Our target is the FAD assembly factor SdhE from Sphingobium: MDQDQRLKRLEFRAWHRGTREADYLMGGFFDAHAPRWGEAEIAWFERLLEEDDVDIMAWAMDMQPVPQAFDGPLMQAMQVLDYVPLPGSPESRKH

Our starting binder is a nanobody: DVQLQASGGGSVQAGGSLRLSCVASQNIVDIASFGWYRQVPGSQRERVALILPYFIYYAGSVEGRFTISRDNAKNSIYLQMNNLKPEDSAVYYCRAARGEVYWGQGTQVTVSS

We number each chain sequentially, without an antibody numbering scheme. At the site, the nanobody's CDR2 does most of the packing. Its L50, F55 and Y57 gather around target M61, while P53 and Y54 lie along the target loop from V84 to P87. Its CDR3 reaches target V80 and D82.

Every structure here is a computer model, and every verdict on binding is a prediction from that model, with nothing measured. Mutations are always in the nanobody, and each variant is compared with its parent, the best design so far.

We begin with P53Y/Y54M, whose predicted binding is weaker than the parent's. Y53 keeps the proline's contacts with the target loop, adds target Y24 and hydrogen bonds to the P85 backbone. But M54 has no steady contact, where the tyrosine touched target R20, Y24 and P87 and hydrogen bonded to the L86 backbone. The gain at one position apparently fails to cover the loss next door.

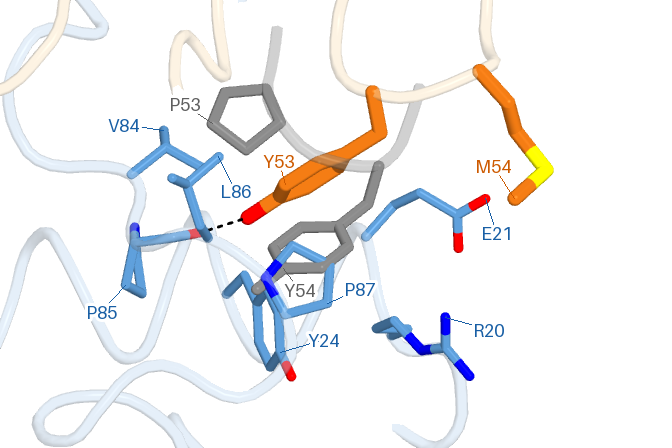
P53Y/Y54M near target R20, Y24 and V84 to P87, with old side chains in gray, new ones in orange and target residues in blue. The close-ups each come from a single predicted structure, whose polar contacts are dashed; some don't hold up in repeat predictions, and the text doesn't count them.

For A59E/A97Y, the prediction is a large loss of affinity. In the parent, A59 in CDR2 has no steady contact, and A97 in CDR3 only grazes target V80 and D82. The variant cannot be placed reliably on the target. A tyrosine may be too bulky there, but the old contacts do not settle it.

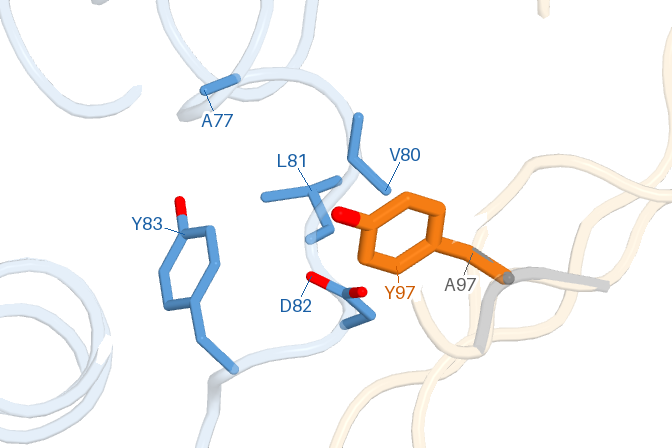
A97Y, laid onto the parent's pose, beside target V80, L81 and D82.

The expected outcome of L52V/P53D is a steep drop in binding. Again no dependable pose emerges. Valine shortens a side chain that rested on target L81, and aspartate puts a charge against the nonpolar stretch from V84 to P87. Either could be costly.

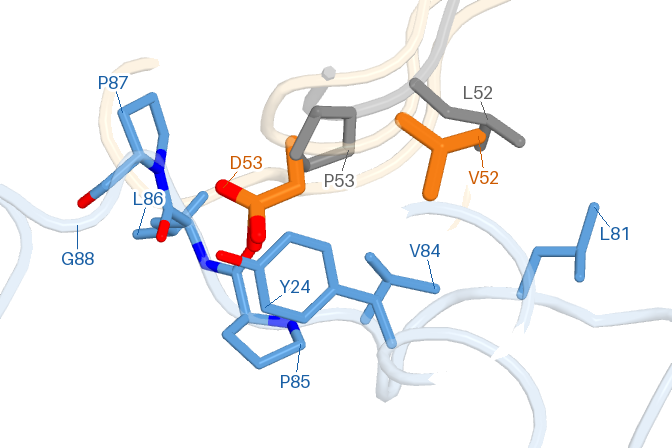
L52V/P53D beside target L81 and V84 to P87.

Following Y54S/Y58S, the modelled complex is far less stable. Its arrangement is uncertain, so we reason from the parent. There, Y58 merely brushes target M63, while Y54 spans R20, Y24 and P87. Serine cannot cover that surface, which makes Y54S the likelier culprit.

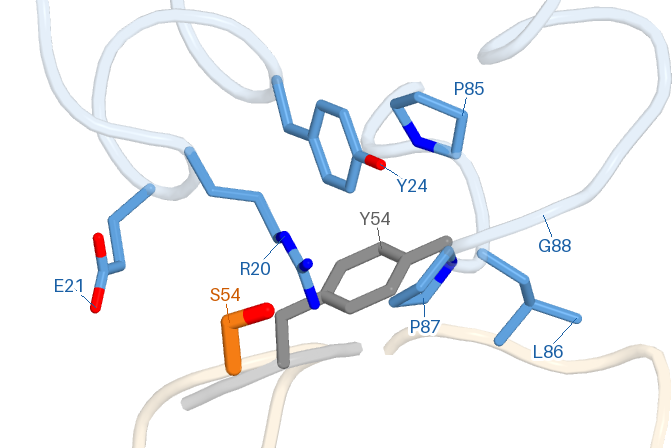
Y54S near target R20, Y24 and P87.

Set against the parent, S33Y/P53Y is predicted to bind much more weakly. The small S33 in CDR1 sat against target L81, and now the model finds no convincing fit. Since Y53 was accommodated alongside M54, we might suspect crowding from Y33, or from having tyrosines at both 53 and 54.

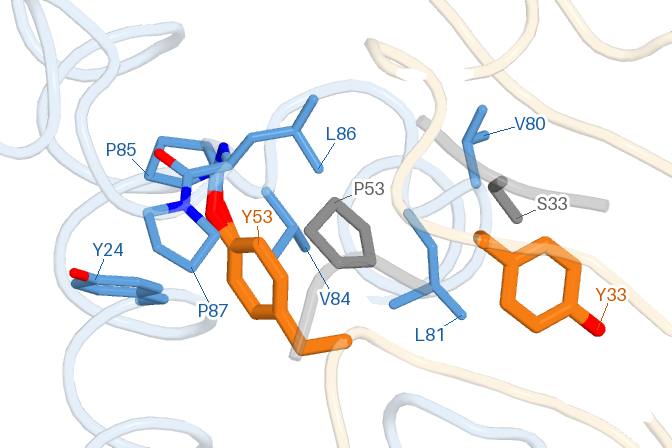
S33Y/P53Y near target V80, L81 and V84 to P87.

With I31K/F55Y, computed affinity falls sharply. I31 in CDR1 hardly reached target L86, whereas F55 lay against E21 and M61. The variant adds a charge to the first position and a hydroxyl to the second, and with no trustworthy pose we cannot tell which is at fault.

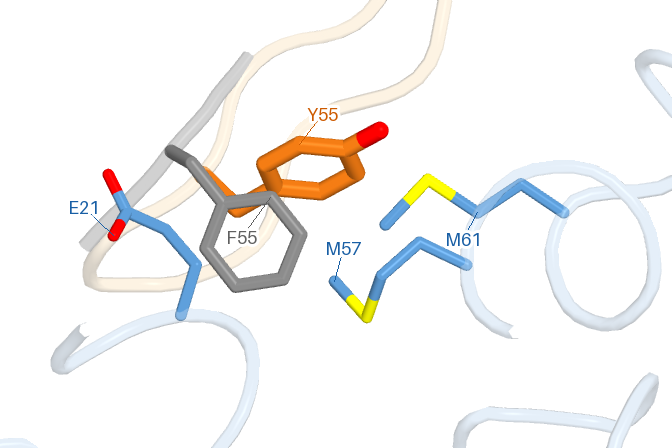
F55Y, laid onto the parent's pose, beside target E21, M57 and M61.

Y54L/Y57W brings a large predicted loss of binding. Leucine gives up the ring and hydroxyl that tyrosine presented to target Y24 and the nearby loop, while tryptophan enlarges a residue already touching M61. The docking is unresolved, so lost packing and crowding both remain possible.

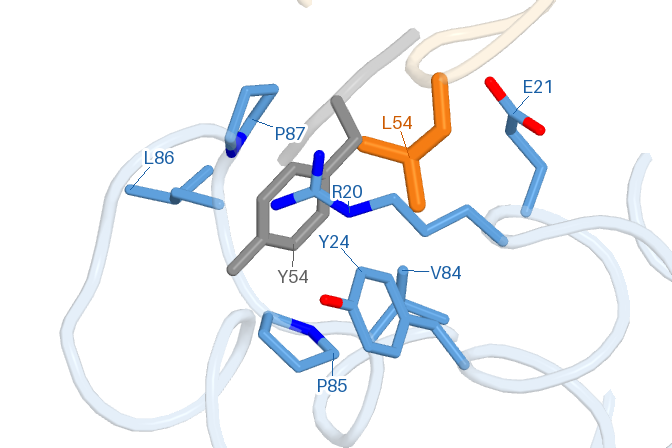
Y54L near target R20, Y24 and P87.

After L50F/Y54F, the complex is expected to be much less stable. These look like mild mutations, yet the model settles on no clear pose. F54 lacks the hydroxyl that could supply the hydrogen bond to the target backbone, and F50 needs more room where leucine fitted against target M61 and L81.

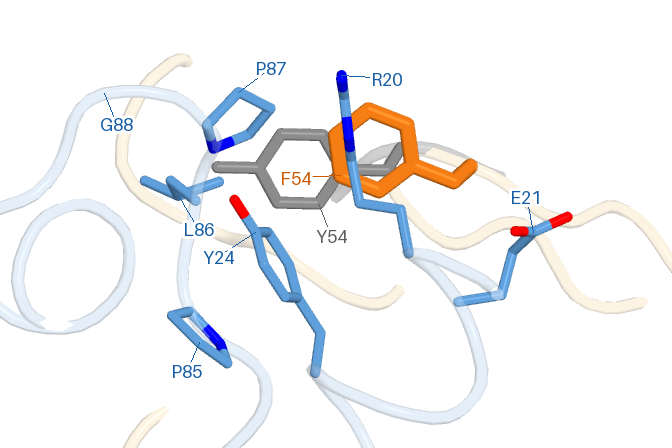
Y54F near target R20, Y24 and P85 to P87.

The S33K/G99Q variant is far inferior to the parent in predicted binding. It too lacks a reliable placement. Lysine brings length and charge next to the hydrophobic target L81. Glutamine may disturb the CDR3 backbone where G99 hydrogen bonded to target D82.

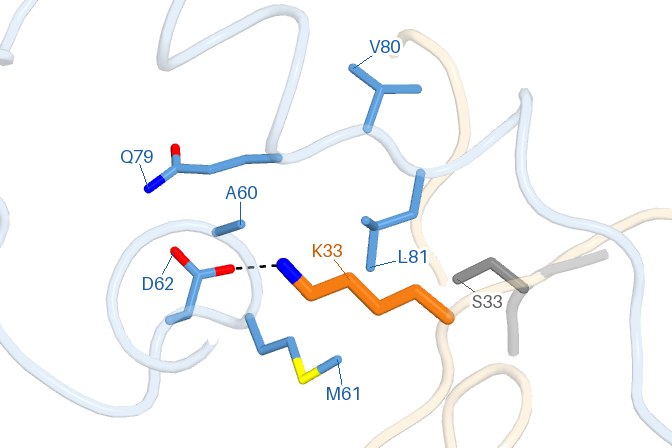
S33K near target M61, V80 and L81.

For F34L/F55R, the prediction is a gain of affinity. Position 34 in CDR1 makes no steady contact before or after. At 55, phenylalanine only rested against target E21 and M61. Arginine forms a salt bridge with E21 and lays its long chain against M61 and M63, suiting a patch that is part acidic and part greasy.

The pose also shifts. Framework Y37 now hydrogen bonds to target D62, and framework R47 trades its bond to the M61 backbone for a salt bridge with D62. Binder A32 replaces S33 against target L81, and L50 loosens from M61. The arginine offers the clearer explanation, though L34 could contribute by reshaping the nanobody. We carry both mutations into the new parent.

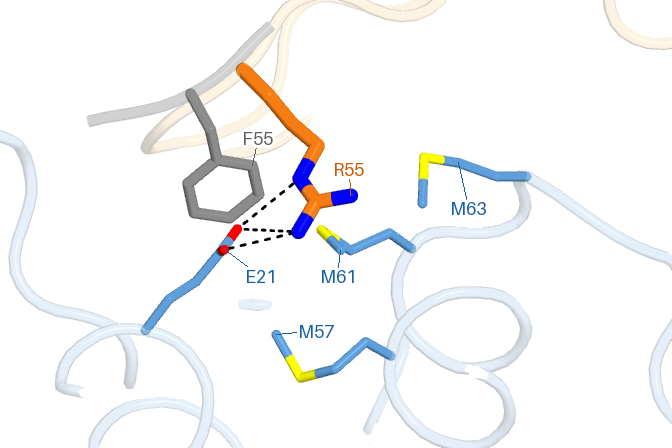
F55R beside target E21, M61 and M63.

The modelled outcome of L50V/R55E is a severe loss of binding. No credible pose remains. L50 was by now only skimming target M61 to M63, but R55 was paired with E21. Glutamate there would face a like charge, so repulsion is a reasonable inference.

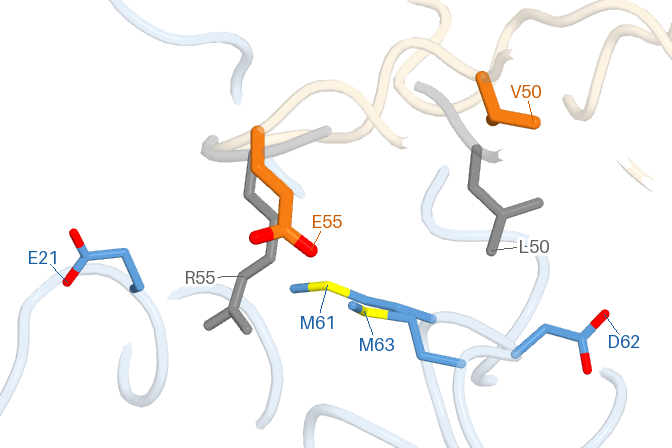
L50V/R55E near target E21 and M61 to M63.

Following G99N/V101I, the predicted complex is more stable. Both sit in CDR3. N99, like the glycine in this parent, makes only glancing contact with target V80 and D82. V101 had no steady contact in the shifted pose, and isoleucine, one carbon larger, reaches target V80. That hydrophobic contact plausibly explains the gain, although the two mutations are not tested apart. This variant becomes the parent.

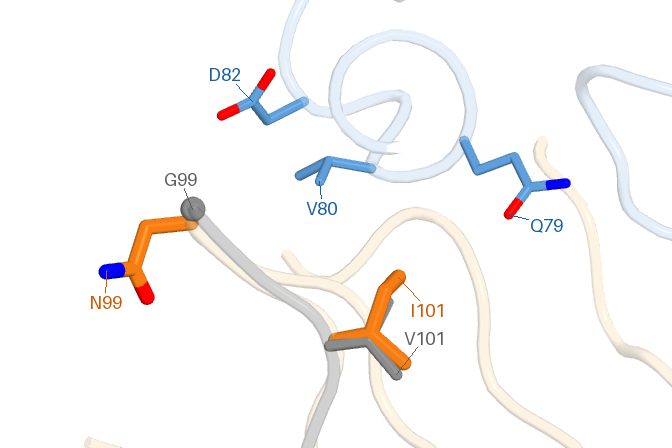
G99N/V101I beside target Q79, V80 and D82.

Compared with this parent, L52N/Y54W is predicted to bind far more weakly. L52 covered target M61 and M63, and the polar asparagine keeps only M61. Y54 touched target E21, Y24 and P87 and hydrogen bonded to the P85 backbone. Tryptophan keeps E21 but otherwise turns to L25, M57, M61 and V84. Meanwhile, binder R55 loses both its salt bridge and its contact with M61, so the larger ring may be displacing a useful neighbour.

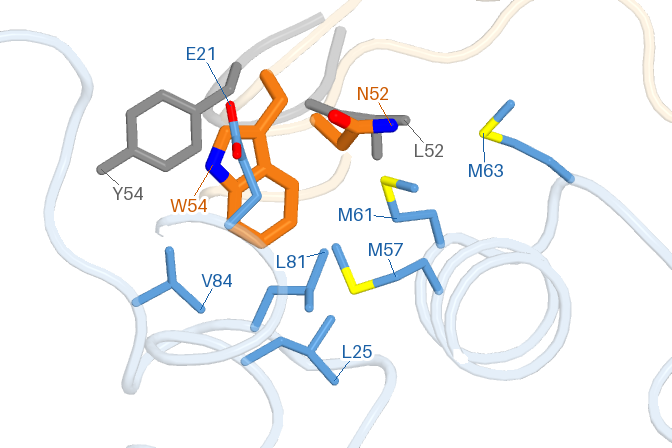
L52N/Y54W among target E21, L25, M57, M61, M63 and V84.

For L52N/Y54R, we again get a large predicted loss of affinity. This time the binder has no well-defined position. Arginine might seem a match for target E21, but it gives up the tyrosine ring against Y24 and P87, and R55 already pairs with that acid. The shared L52N could also account for much of both losses.

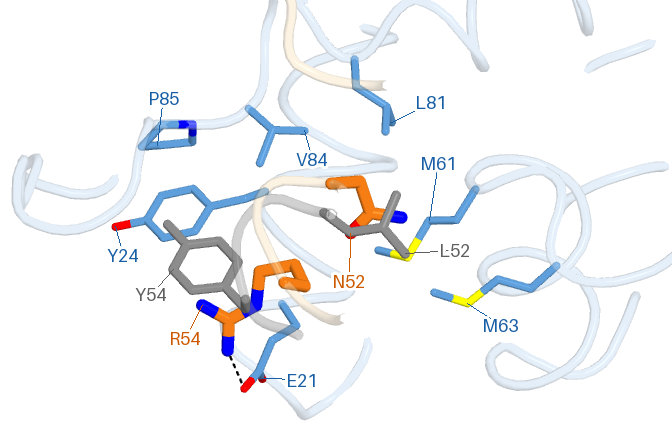
L52N/Y54R near target E21, Y24, M61, M63 and P85.

The outcome of Y57N/A97G is a heavy loss in computed binding. N57 still touches target M63, though with a smaller, more polar side chain. Glycine removes the methyl group that A97 set against target V80. Elsewhere, binder S33 takes over from A32 at L81, and new hydrogen bonds form with V80 and D82, but R47 loses its salt bridge to D62. Those new bonds seem a poor trade for the packing and the charge pair.

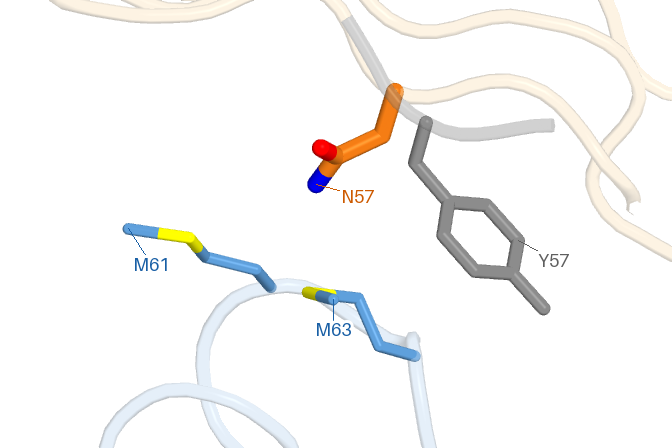
Y57N beside target M61 and M63.

Following R98M/I101S, the modelled complex is far less stable. Position 98 is only marginally in contact either way. Serine at 101 no longer holds target V80, and binder A97 comes away from it too. Binder R95 gains a salt bridge with target D62 and P53 picks up L81, but these apparently cannot make up for uncovering V80.

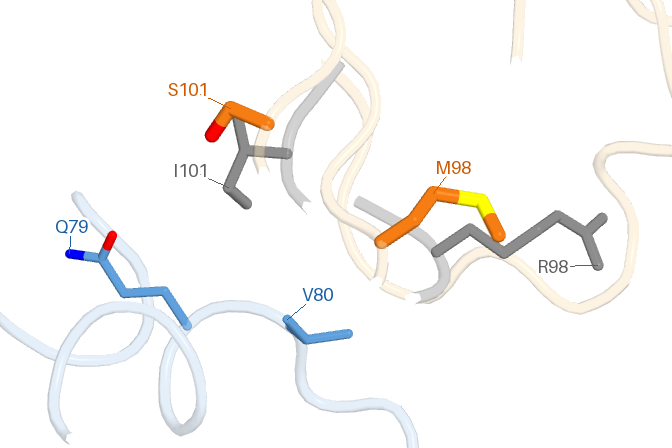
R98M/I101S beside target Q79 and V80.

Our best design therefore carries F34L/F55R/G99N/V101I. It is predicted to bind far better than the start, with moderate confidence in the modelled interface.

Its sequence is: DVQLQASGGGSVQAGGSLRLSCVASQNIVDIASLGWYRQVPGSQRERVALILPYRIYYAGSVEGRFTISRDNAKNSIYLQMNNLKPEDSAVYYCRAARNEIYWGQGTQVTVSS

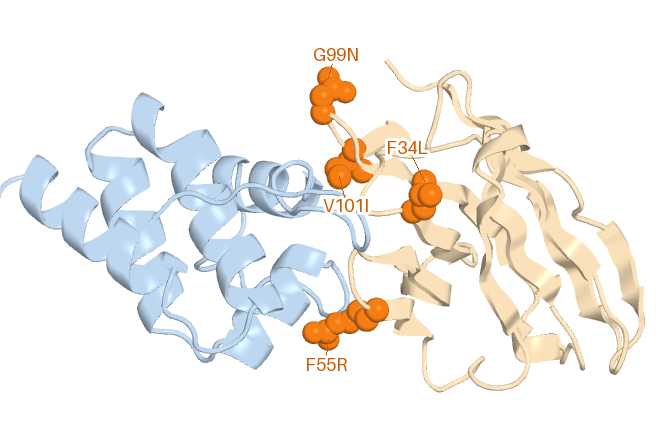
The final complex, with the target in pale blue, the nanobody in pale orange and the side chains that differ from the start as orange spheres.

So what does this target want? The predictions favor hydrophobic packing supported by two salt bridges. Target E21 calls for a long, positive side chain, arginine, at binder position 55. Target D62 is served by framework R47, with a hydrogen bond from Y37. Binder L52 and Y57 provide nonpolar cover for the methionine patch at M61 and M63. P53 and Y54 hold the target's V84 to P87 loop, and every variant that replaces this tyrosine fares worse. Target V80 and L81 suit compact hydrophobic groups, with binder I101 and A97 on the first and A32 on the second.

The predictions argue against acids at binder positions 53 and 55, bulky residues at 33 and 97, and polar replacements at 52, 57 and 101. Because every mutation comes with a partner, these preferences remain inferences about individual positions.